Mutating an antibody Fv against a bacterial cupin domain protein

The target is a bacterial protein with a cupin domain, a small β-barrel fold. The site consists mainly of loops and the strand residues beside them.

Target sequence: MKVIDHAKQPLDTWRDGVMTRMRVSATVGARQLCIFEQYCDPGLGAPVHLHAVEEVLEIIAGTAEITVHDATVTVGADQSVLIPAGARHSFRNVGRDILHVRATLAAPIFEASYADRNEIARRYVPDEA

Starting Fv: VH: EVQLVQSGAEVKKPGASVKVSCKASGYNFLLYLTYWVRQAPGQGLEWIGEIIPLNGKKNFNEKFKSRATLTVDTSTSTAYLELSSLRSEDTAVYYCARLYPGAYWGQGTLVTVSS VL: DIQMTQSPSSLSASVGDRVTITCKASQNNKKFFAWFQQKPGKAPKGLIRSATTLESGVPSRFSGSGSGTDFTLTISSLQPEDFATYYCQQATLGSVTFGQGTKVEIK

Structure prediction before any mutation:
Amino acid sequence: MKVIDHAKQPLDTWRDGVMTRMRVSATVGARQLCIFEQYCDPGLGAPVHLHAVEEVLEIIAGTAEITVHDATVTVGADQSVLIPAGARHSFRNVGRDILHVRATLAAPIFEASYADRNEIARRYVPDEA
Amino acid sequence: EVQLVQSGAEVKKPGASVKVSCKASGYNFLLYLTYWVRQAPGQGLEWIGEIIPLNGKKNFNEKFKSRATLTVDTSTSTAYLELSSLRSEDTAVYYCARLYPGAYWGQGTLVTVSS
Amino acid sequence: DIQMTQSPSSLSASVGDRVTITCKASQNNKKFFAWFQQKPGKAPKGLIRSATTLESGVPSRFSGSGSGTDFTLTISSLQPEDFATYYCQQATLGSVTFGQGTKVEIK
Repeated sequence: MKVIDHAKQPLDTWRDGVMTRMRVSATVGARQLCIFEQYCDPGLGAPVHLHAVEEVLEIIAGTAEITVHDATVTVGADQSVLIPAGARHSFRNVGRDILHVRATLAAPIFEASYADRNEIARRYVPDEA
Repeated sequence: EVQLVQSGAEVKKPGASVKVSCKASGYNFLLYLTYWVRQAPGQGLEWIGEIIPLNGKKNFNEKFKSRATLTVDTSTSTAYLELSSLRSEDTAVYYCARLYPGAYWGQGTLVTVSS
Repeated sequence: DIQMTQSPSSLSASVGDRVTITCKASQNNKKFFAWFQQKPGKAPKGLIRSATTLESGVPSRFSGSGSGTDFTLTISSLQPEDFATYYCQQATLGSVTFGQGTKVEIK
């Protein structure tokens, strides 16, 4: 059993106006999943990408526009989107306040395939050093 | 209950600066814009600017951009407006607000600028 | 920047009257369009958000609508406590504009 103190975990800037806290991952001993949260400025979010694994994107506060394949929906607090493995998706903050989301991936690290090769595709990998 | 409590009335001379505080409670201060709005006697509402407490990002009405400074103290959940180079036309009630979701306003701070 | 023209600047009406206040905005953006009520000596109070959604605790006699760039606040049956000044407000990313205000006086 491992207790993780989230108050001591840093907020990392992934891109301008998008800050991320990795709550549970391989960096704290997880083997099968990771859970991270993001705080997105108005108009910002994640560009189109996919994961090899299933994702749940939960809206904690604010309003997001989420596109999965060709379908677009608007979701708010207390809603989740189940994103199939391999499905291209994106989201953006369509509110005036911070969008707070929590994501669960069925993998112990963050790993994504982006159309833009300038994006960092693997994060929180403890053994890659 | 969401509350925004502002500092007390100020009397200033032209050319001085004023700093108005706005202490927030009852919500997660980091996640919601804090707005600053003023109202001169007998006049309408005028937006001064806004700040995101989580990261300090700001937007201003161009009219005030050169004279207004917006800051936050996240440890006390307090926002600040500082307005410099005061003129008599800056005499107004200054409000802080959280406008989305659900509009909540501070009680207002009267700033009087007179010789 | 958003350009906002609110009309009328003032009106007088009797208890029970239907009152309509309009705002013409430079953008059709219902999502960030709101109406506020302000009584003398008090801070403004939110009435309508997202052009049509009543704020919590606001009586059902208040309603909001929008068509193109025209936005409307309606009070279906004016009450004595509705004596106030009403402001429209719209935001974009990075800017906020209030209308000039409409003073509603009870005859």

Heavy- and light-chain residues carry the prefixes H: and L:, target residues carry none, and numbering is sequential along each chain. All structures and binding outcomes here are computed predictions, not measurements.

The starting Fv, our first lead, gathers both chains around the target loop from Val94 to Ile98, while CDR-H2 also reaches Met19, Tyr39 and Asp41.

Trial 1. Carrying L:Phe32→Asp and L:Gly94→Trp, the predicted complex appears far less stable than the current lead. No reliable binding mode emerges, so the new contacts are unknown. L:Phe32 lies against Gly95 and Arg96 in the lead, and a short carboxylate may be a poor substitute for its ring. Tryptophan also adds bulk where glycine only grazed Arg96. Neither mutation is kept.

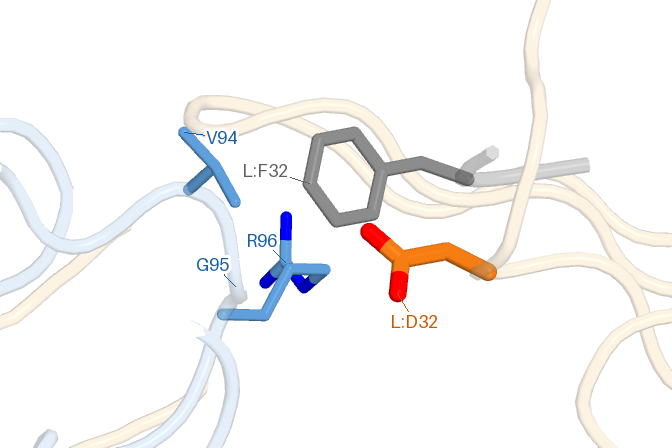
L:Phe32→Asp beside Val94, Gly95 and Arg96, with the old side chain gray, the new one orange and target residues blue. In every panel, a dashed line is a polar contact in that particular model; the discussion ignores those that don't recur across predictions.

Trial 2. In the H:Leu33→Lys, L:Lys31→Arg variant, the binder's predicted hold on the target is much stronger. H:Lys33 keeps leucine's packing on Arg96 and its backbone hydrogen bond to Asp97, and adds a hydrogen bond to the Arg96 backbone. A long chain with a polar tip may suit this spot despite the nearby like charge. L:Arg31 still rests on Val94 but loses the hydrogen bond to its backbone, while L:Leu93 gains a backbone hydrogen bond to Arg96. The pair enters the lead together.

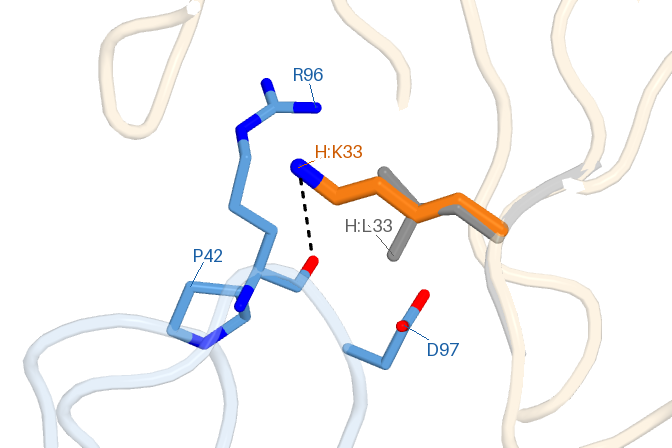
H:Leu33→Lys with Pro42, Arg96 and Asp97.

Trial 3. Introduced into the binder, H:Tyr32→His and L:Ala91→Gly give a predicted affinity that is compromised. Histidine keeps the packing on Asp97 and adds a hydrogen bond to it. Glycine, however, lacks the methyl group that met Arg96, and that arginine also loses its salt bridge to H:Glu50 and its hydrogen bond to L:Leu93. Looser support of Arg96 may outweigh the new bond. The lead stands.

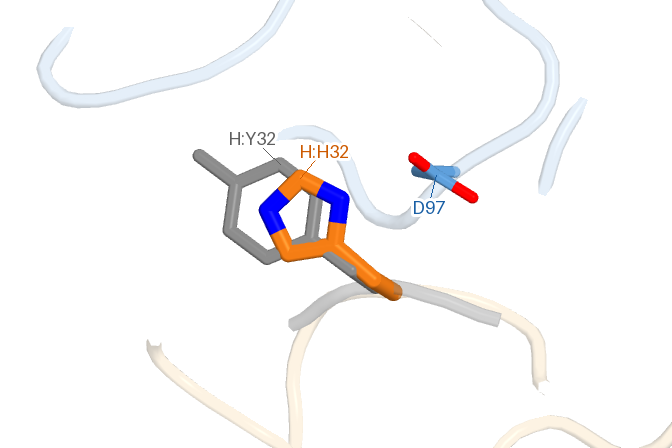
H:Tyr32→His next to Asp97.

Trial 4. With L:Phe32→Glu and L:Ser95→Asp, the modelled complex appears far less stable than the current lead. L:Glu32 touches Arg96 without forming a salt bridge and no longer covers Gly95. L:Asp95 gives up serine's faint contact with Arg96, which also loses its H:Lys33 packing and H:Tyr35 hydrogen bond. Both acids tried in place of L:Phe32 accompany large losses, suggesting that the flat ring matters more than an opposite charge. The pair is dropped.

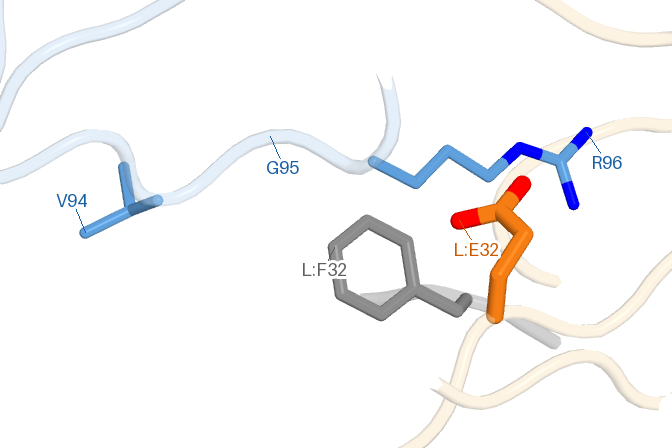
L:Phe32→Glu beside Val94, Gly95 and Arg96.

Trial 5. In the variant with H:Leu31→Trp, H:Lys33→Trp, H:Tyr35→Trp and H:Tyr100→Thr, the predicted hold is much weaker, and the Fv has no dependable placement. In the lead, H:Leu31 packs on Tyr39 and Ile98, and the other three residues engage Arg96. Three indole rings in one short stretch could crowd this surface, though no single mutation can be blamed. The lead is unchanged.

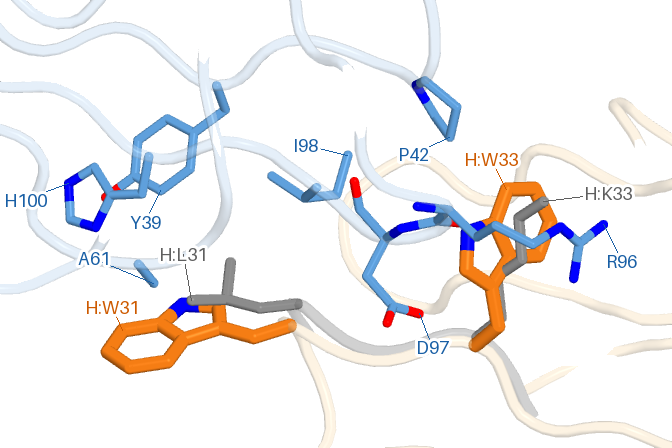
H:Leu31→Trp and H:Lys33→Trp laid onto the earlier design's pose, with Tyr39, Arg96, Asp97 and Ile98.

Trial 6. Together, H:Tyr32→His, H:Tyr100→Gly and L:Leu93→Tyr give an improved predicted affinity. L:Tyr93 extends leucine's Pro42 contact across Gly43 and Val94, trading a backbone hydrogen bond to Arg96 for a hydrogen bond to Arg92. A ring with a polar tip seems suited to this mixed surface. H:His32 again bonds to Asp97, while H:Gly100 surrenders the packing on Arg96.

Nearby, L:Gln89 gains a hydrogen bond to Arg96, L:Phe32 reaches Val94 and H:Lys33 reaches Pro42. H:Lys33 loses both its bond to the Arg96 backbone and its close approach to that charge, and the H:Glu50 salt bridge disappears. All three mutations join the lead.

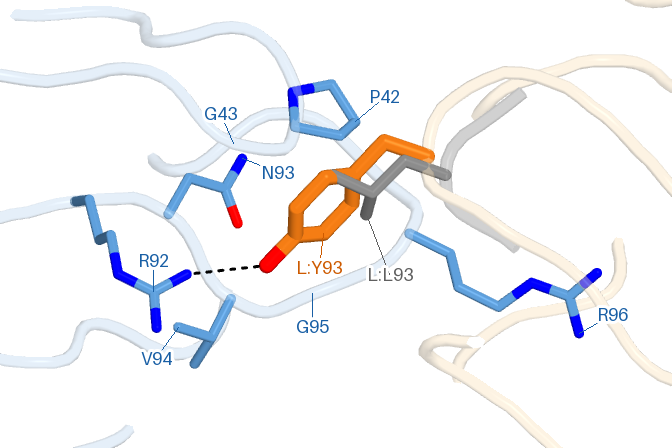
L:Leu93→Tyr among Pro42, Gly43, Arg92 and Val94.

Trial 7. Carrying H:Asn55→Thr and H:Leu99→Phe, the predicted complex appears less stable than the current lead. Asparagine hydrogen-bonds to Asp41, whereas the shorter threonine only brushes Asp41 and Met19. Phenylalanine packs against Arg96 more fully than leucine did, but apparently does not repay the lost polar contact. Neither is retained.

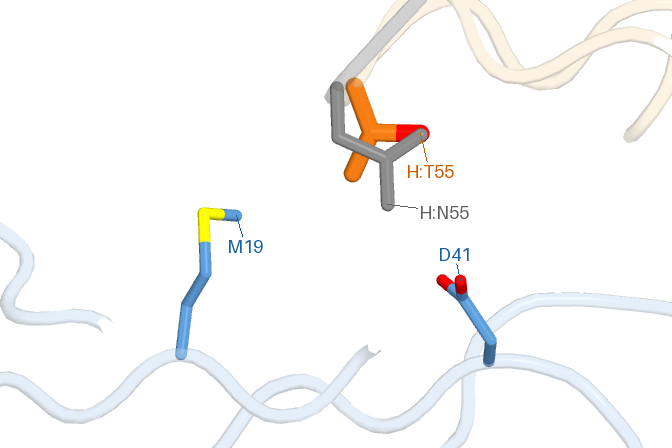
H:Asn55→Thr near Met19 and Asp41.

Trial 8. In the variant with H:Tyr35→Phe, H:Ile52→Leu, H:Leu54→Ile and L:Tyr93→Ile, the predicted hold is much weaker, with no trustworthy binding geometry. The mutations look mild, but they remove the hydroxyls that bond to Arg96 and Arg92. They also shift the branching of H:Ile52, which lies on Ile98, and H:Leu54, which lies on Tyr39 and Ile98. Keeping hydrophobic character alone seems insufficient. The lead stays.

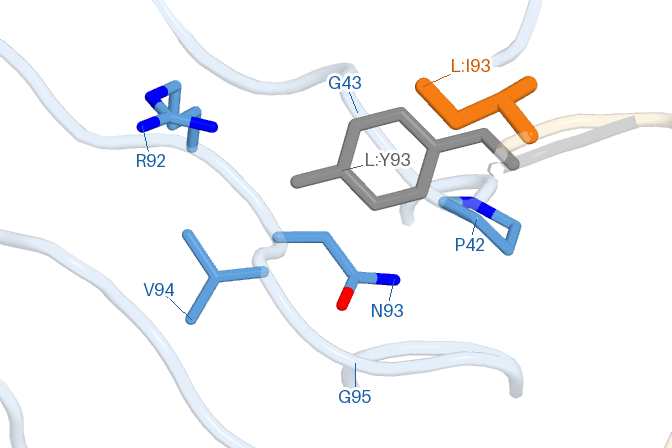
L:Tyr93→Ile laid onto the earlier design's pose, with Pro42, Gly43, Arg92 and Val94.

Trial 9. Introduced into the binder, H:Leu31→Tyr, H:Tyr35→Lys, L:Tyr93→Trp and L:Val96→Phe give a predicted affinity that is severely compromised. The complex is too uncertain for contacts to be read. Lysine would put a positive charge where tyrosine bonded to Arg96, and phenylalanine would add bulk where valine just reached it. The larger rings at H:31 and L:93 may also contribute. The set is discarded.

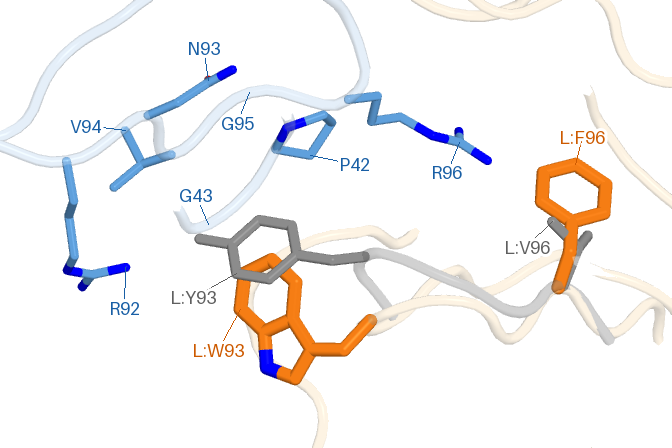
L:Tyr93→Trp and L:Val96→Phe laid onto the earlier design's pose, with Pro42, Arg92, Val94 and Arg96.

Trial 10. With H:Leu31→Ile, H:Tyr35→Ile and L:Ala91→Thr, the modelled complex appears less stable than the current lead. H:Ile31 preserves the packing on Tyr39 and Ile98 and the main-chain hydrogen bond to Ile98. L:Thr91 packs on Arg96 and bonds to it, H:Lys33 regains its bond to that residue's backbone, and L:Arg31 packs on Val94. Yet H:Ile35 hardly reaches Arg96, making the missing tyrosine bond the likeliest cost. None is adopted.

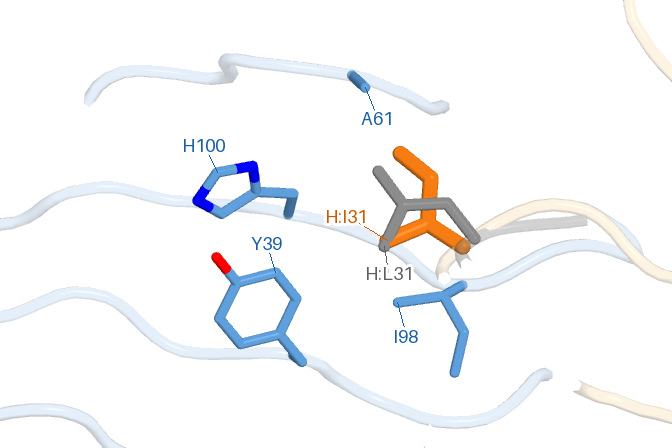
H:Leu31→Ile with Tyr39, Ala61, Ile98 and His100.

Trial 11. In the H:Ile52→Gly, H:Asn55→Tyr, L:Gln89→Val variant, the predicted hold is much weaker, and no convincing arrangement is found. Glycine removes a side chain that covered Ile98, tyrosine replaces the compact amide bonded to Asp41, and valine cannot reproduce glutamine's hydrogen bond to Arg96. Disturbing these contacts together plausibly unseats the Fv. The lead remains.

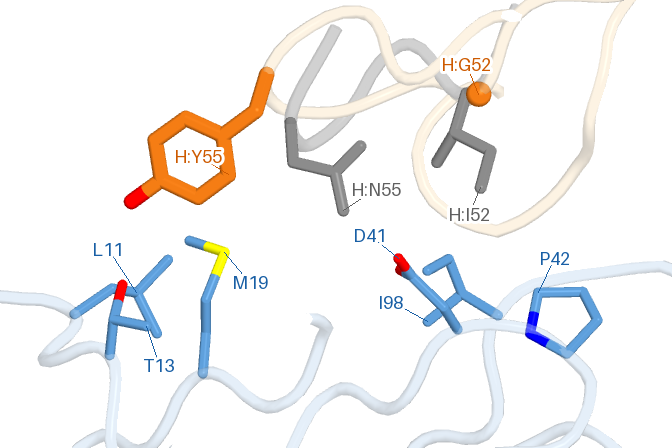
H:Asn55→Tyr and H:Ile52→Gly laid onto the earlier design's pose, with Met19, Asp41, Pro42 and Ile98.

Trial 12. Combined, H:Pro101→Glu, L:Asn29→Asp, L:Lys30→Pro and L:Gly94→Thr give an improved predicted affinity. H:Glu101 skims Gly62, Thr63 and Asp97, where proline skimmed only Asp97. The light-chain positions make no lasting target contact before or after. Contacts do not explain the gain, though altered loop shape or overall charge might. All four are carried forward.

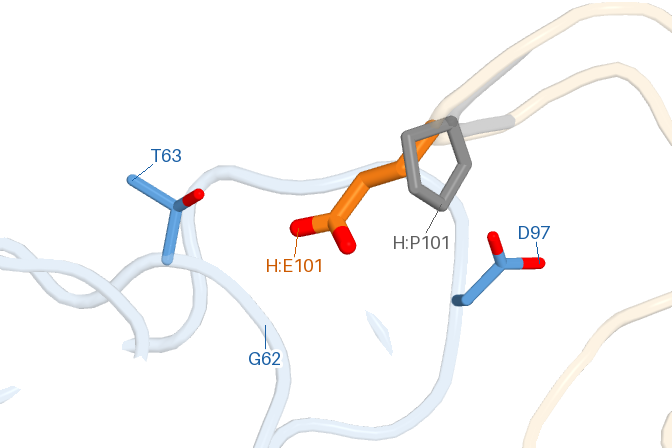
H:Pro101→Glu near Gly62, Thr63 and Asp97.

Trial 13. Carrying H:Leu31→Tyr, H:Lys57→Arg, H:Gly100→Phe and L:Ala91→Asp, the predicted complex appears far less stable than the current lead. Locally, each mutation looks productive. H:Tyr31 adds Ala61 and a hydrogen bond to His100, H:Arg57 keeps the salt bridges to Asp16 and Asp41, H:Phe100 covers Gly95 through Asp97, and L:Asp91 forms a salt bridge with Arg96. But Arg96 loses its hydrogen bonds to H:Tyr35 and L:Gln89, and L:Phe32 leaves Val94. The new contacts may displace more valuable ones. The set is rejected.

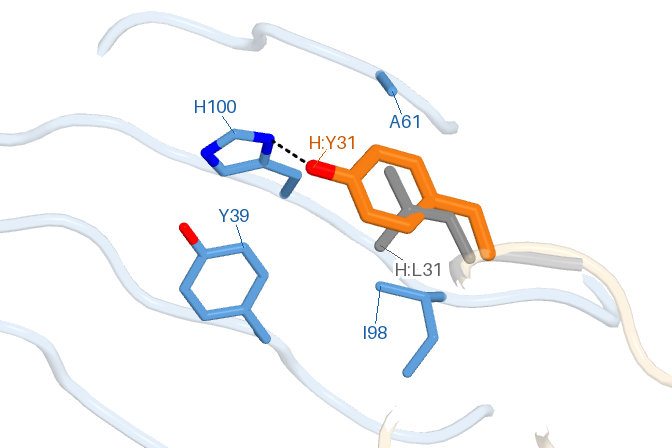
H:Leu31→Tyr with Tyr39, Ala61, Ile98 and His100.

Trial 14. In the variant with H:Leu31→Phe, H:Tyr35→His, H:Leu54→Met and L:Tyr93→Trp, the predicted hold is weaker. H:Phe31 keeps leucine's contacts, but H:His35 scarcely reaches Arg96 and H:Met54 retains Tyr39 while losing Ile98. L:Trp93 covers the same patch as tyrosine, bonding to the Gly95 backbone instead of Arg92, and L:Phe32 slips off Val94. These losses probably add up. The lead is kept.

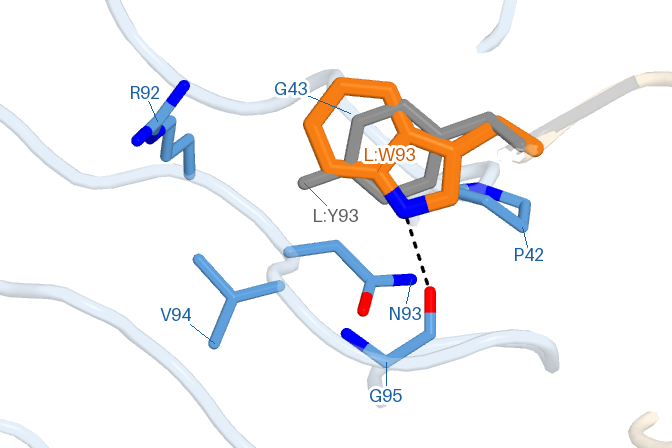
L:Tyr93→Trp with Pro42, Gly43, Arg92, Val94 and Gly95.

Trial 15. Introduced into the binder, H:Lys57→Glu and L:Tyr93→Trp give a predicted affinity that is severely compromised. Glutamate replaces the salt bridges to Asp16 and Asp41 with like charges at close range, the most evident liability. Tryptophan keeps the packing but exchanges the Arg92 bond for a backbone hydrogen bond to Arg96. H:Lys33 shifts from Pro42 toward Arg96, which regains H:Glu50 and loses L:Gln89. Neither mutation is kept.

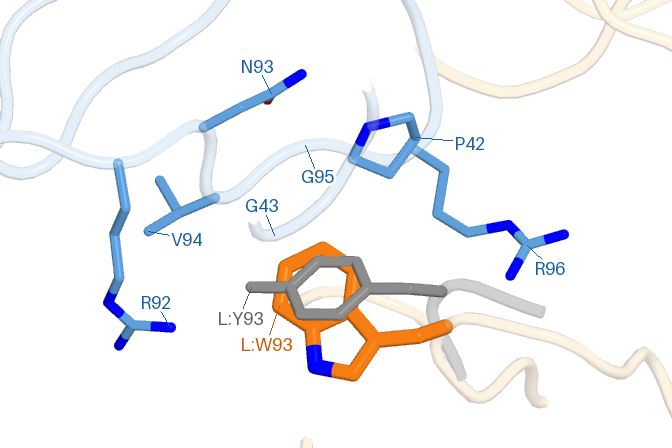
L:Tyr93→Trp with Pro42, Gly43, Arg92, Val94 and Arg96.

Trial 16. With H:Lys33→Tyr, H:Leu54→Phe, H:Gly100→Thr and H:Gly102→Arg, the modelled complex appears far less stable than the current lead. H:Phe54 extends its packing to Leu11 and Met19, H:Thr100 bonds to Asp97, and H:Arg102, like glycine, stays off the target. H:Tyr33 keeps Arg96 and Asp97 but loses Pro42. Although the H:Glu50 salt bridge returns, the H:Lys57–Asp16 and L:Gln89–Arg96 links break, and L:Arg31 nears the like-charged Arg92. The added bulk may disturb the polar network. The lead stands.

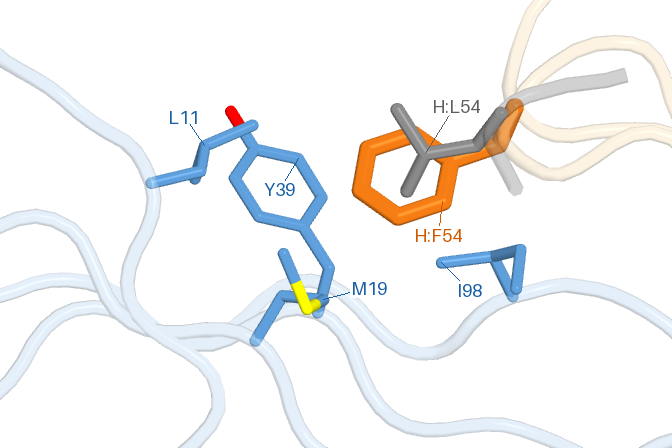
H:Leu54→Phe among Leu11, Met19, Tyr39 and Ile98.

Trial 17. In the H:Lys33→Glu, H:Ile52→Asn, L:Tyr93→Leu variant, the predicted hold is much weaker, without a credible docked structure. Glutamate would place a negative charge near Asp97, asparagine a polar group against Ile98, and leucine cannot bond to Arg92. Earlier leads accommodated leucine here, so that reversion alone seems an unlikely cause. All three are dropped.

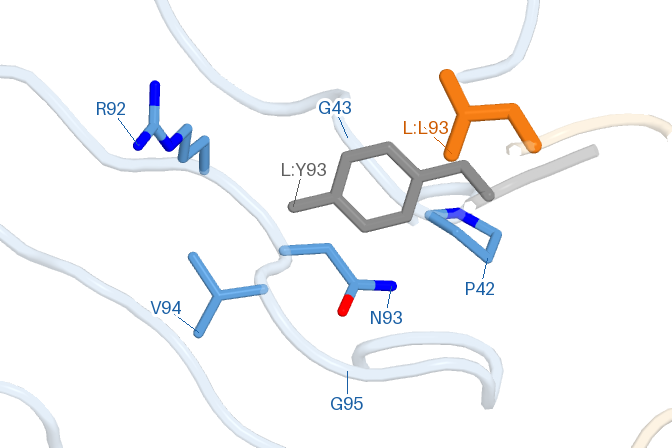
L:Tyr93→Leu laid onto the earlier design's pose, with Pro42, Gly43, Arg92 and Val94.

The best design is the lead from trial 12, which combines the mutations of trials 2, 6 and 12. It has a confidently modelled interface and is predicted to bind far better than the starting Fv.

Final Fv: VH: EVQLVQSGAEVKKPGASVKVSCKASGYNFLLHKTYWVRQAPGQGLEWIGEIIPLNGKKNFNEKFKSRATLTVDTSTSTAYLELSSLRSEDTAVYYCARLGEGAYWGQGTLVTVSS VL: DIQMTQSPSSLSASVGDRVTITCKASQNDPRFFAWFQQKPGKAPKGLIRSATTLESGVPSRFSGSGSGTDFTLTISSLQPEDFATYYCQQATYTSVTFGQGTKVEIK

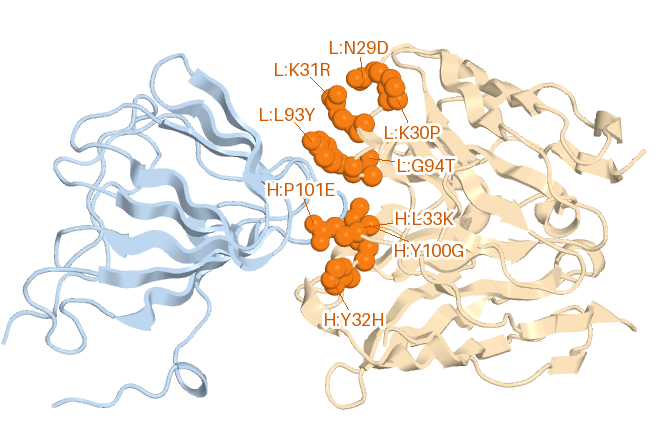
The final complex, with the target pale blue, the binder pale orange and side chains that differ from the start as orange spheres.

Because mutations always came in groups, the preferences at single positions are inferences. The predictions favor a binder that surrounds Arg96 with neutral hydrogen-bonding partners, H:Tyr35, L:Gln89 and the H:Leu99 backbone, together with packing from the L:Phe32 ring and the long H:Lys33 side chain. A salt bridge to Arg96 appears dispensable. Next door, Asp97 accepts hydrogen bonds from H:His32 and the H:Lys33 backbone.

Tyr39 and Ile98 appear to suit medium-sized aliphatic side chains at H:31, H:52 and H:54, with H:31 also pairing main chain to main chain with Ile98. The acidic Asp16 and Asp41 favor a positive charge at H:57, with the H:Asn55 amide bonding to Asp41. At L:93, tyrosine both covers Pro42, Gly43 and Val94 and reaches Arg92.

The predictions argue against acids at L:32 or H:57, against replacing H:Tyr35 or H:Ile52, and against bulky additions that gain contacts at the expense of the hydrogen bonds around Arg96.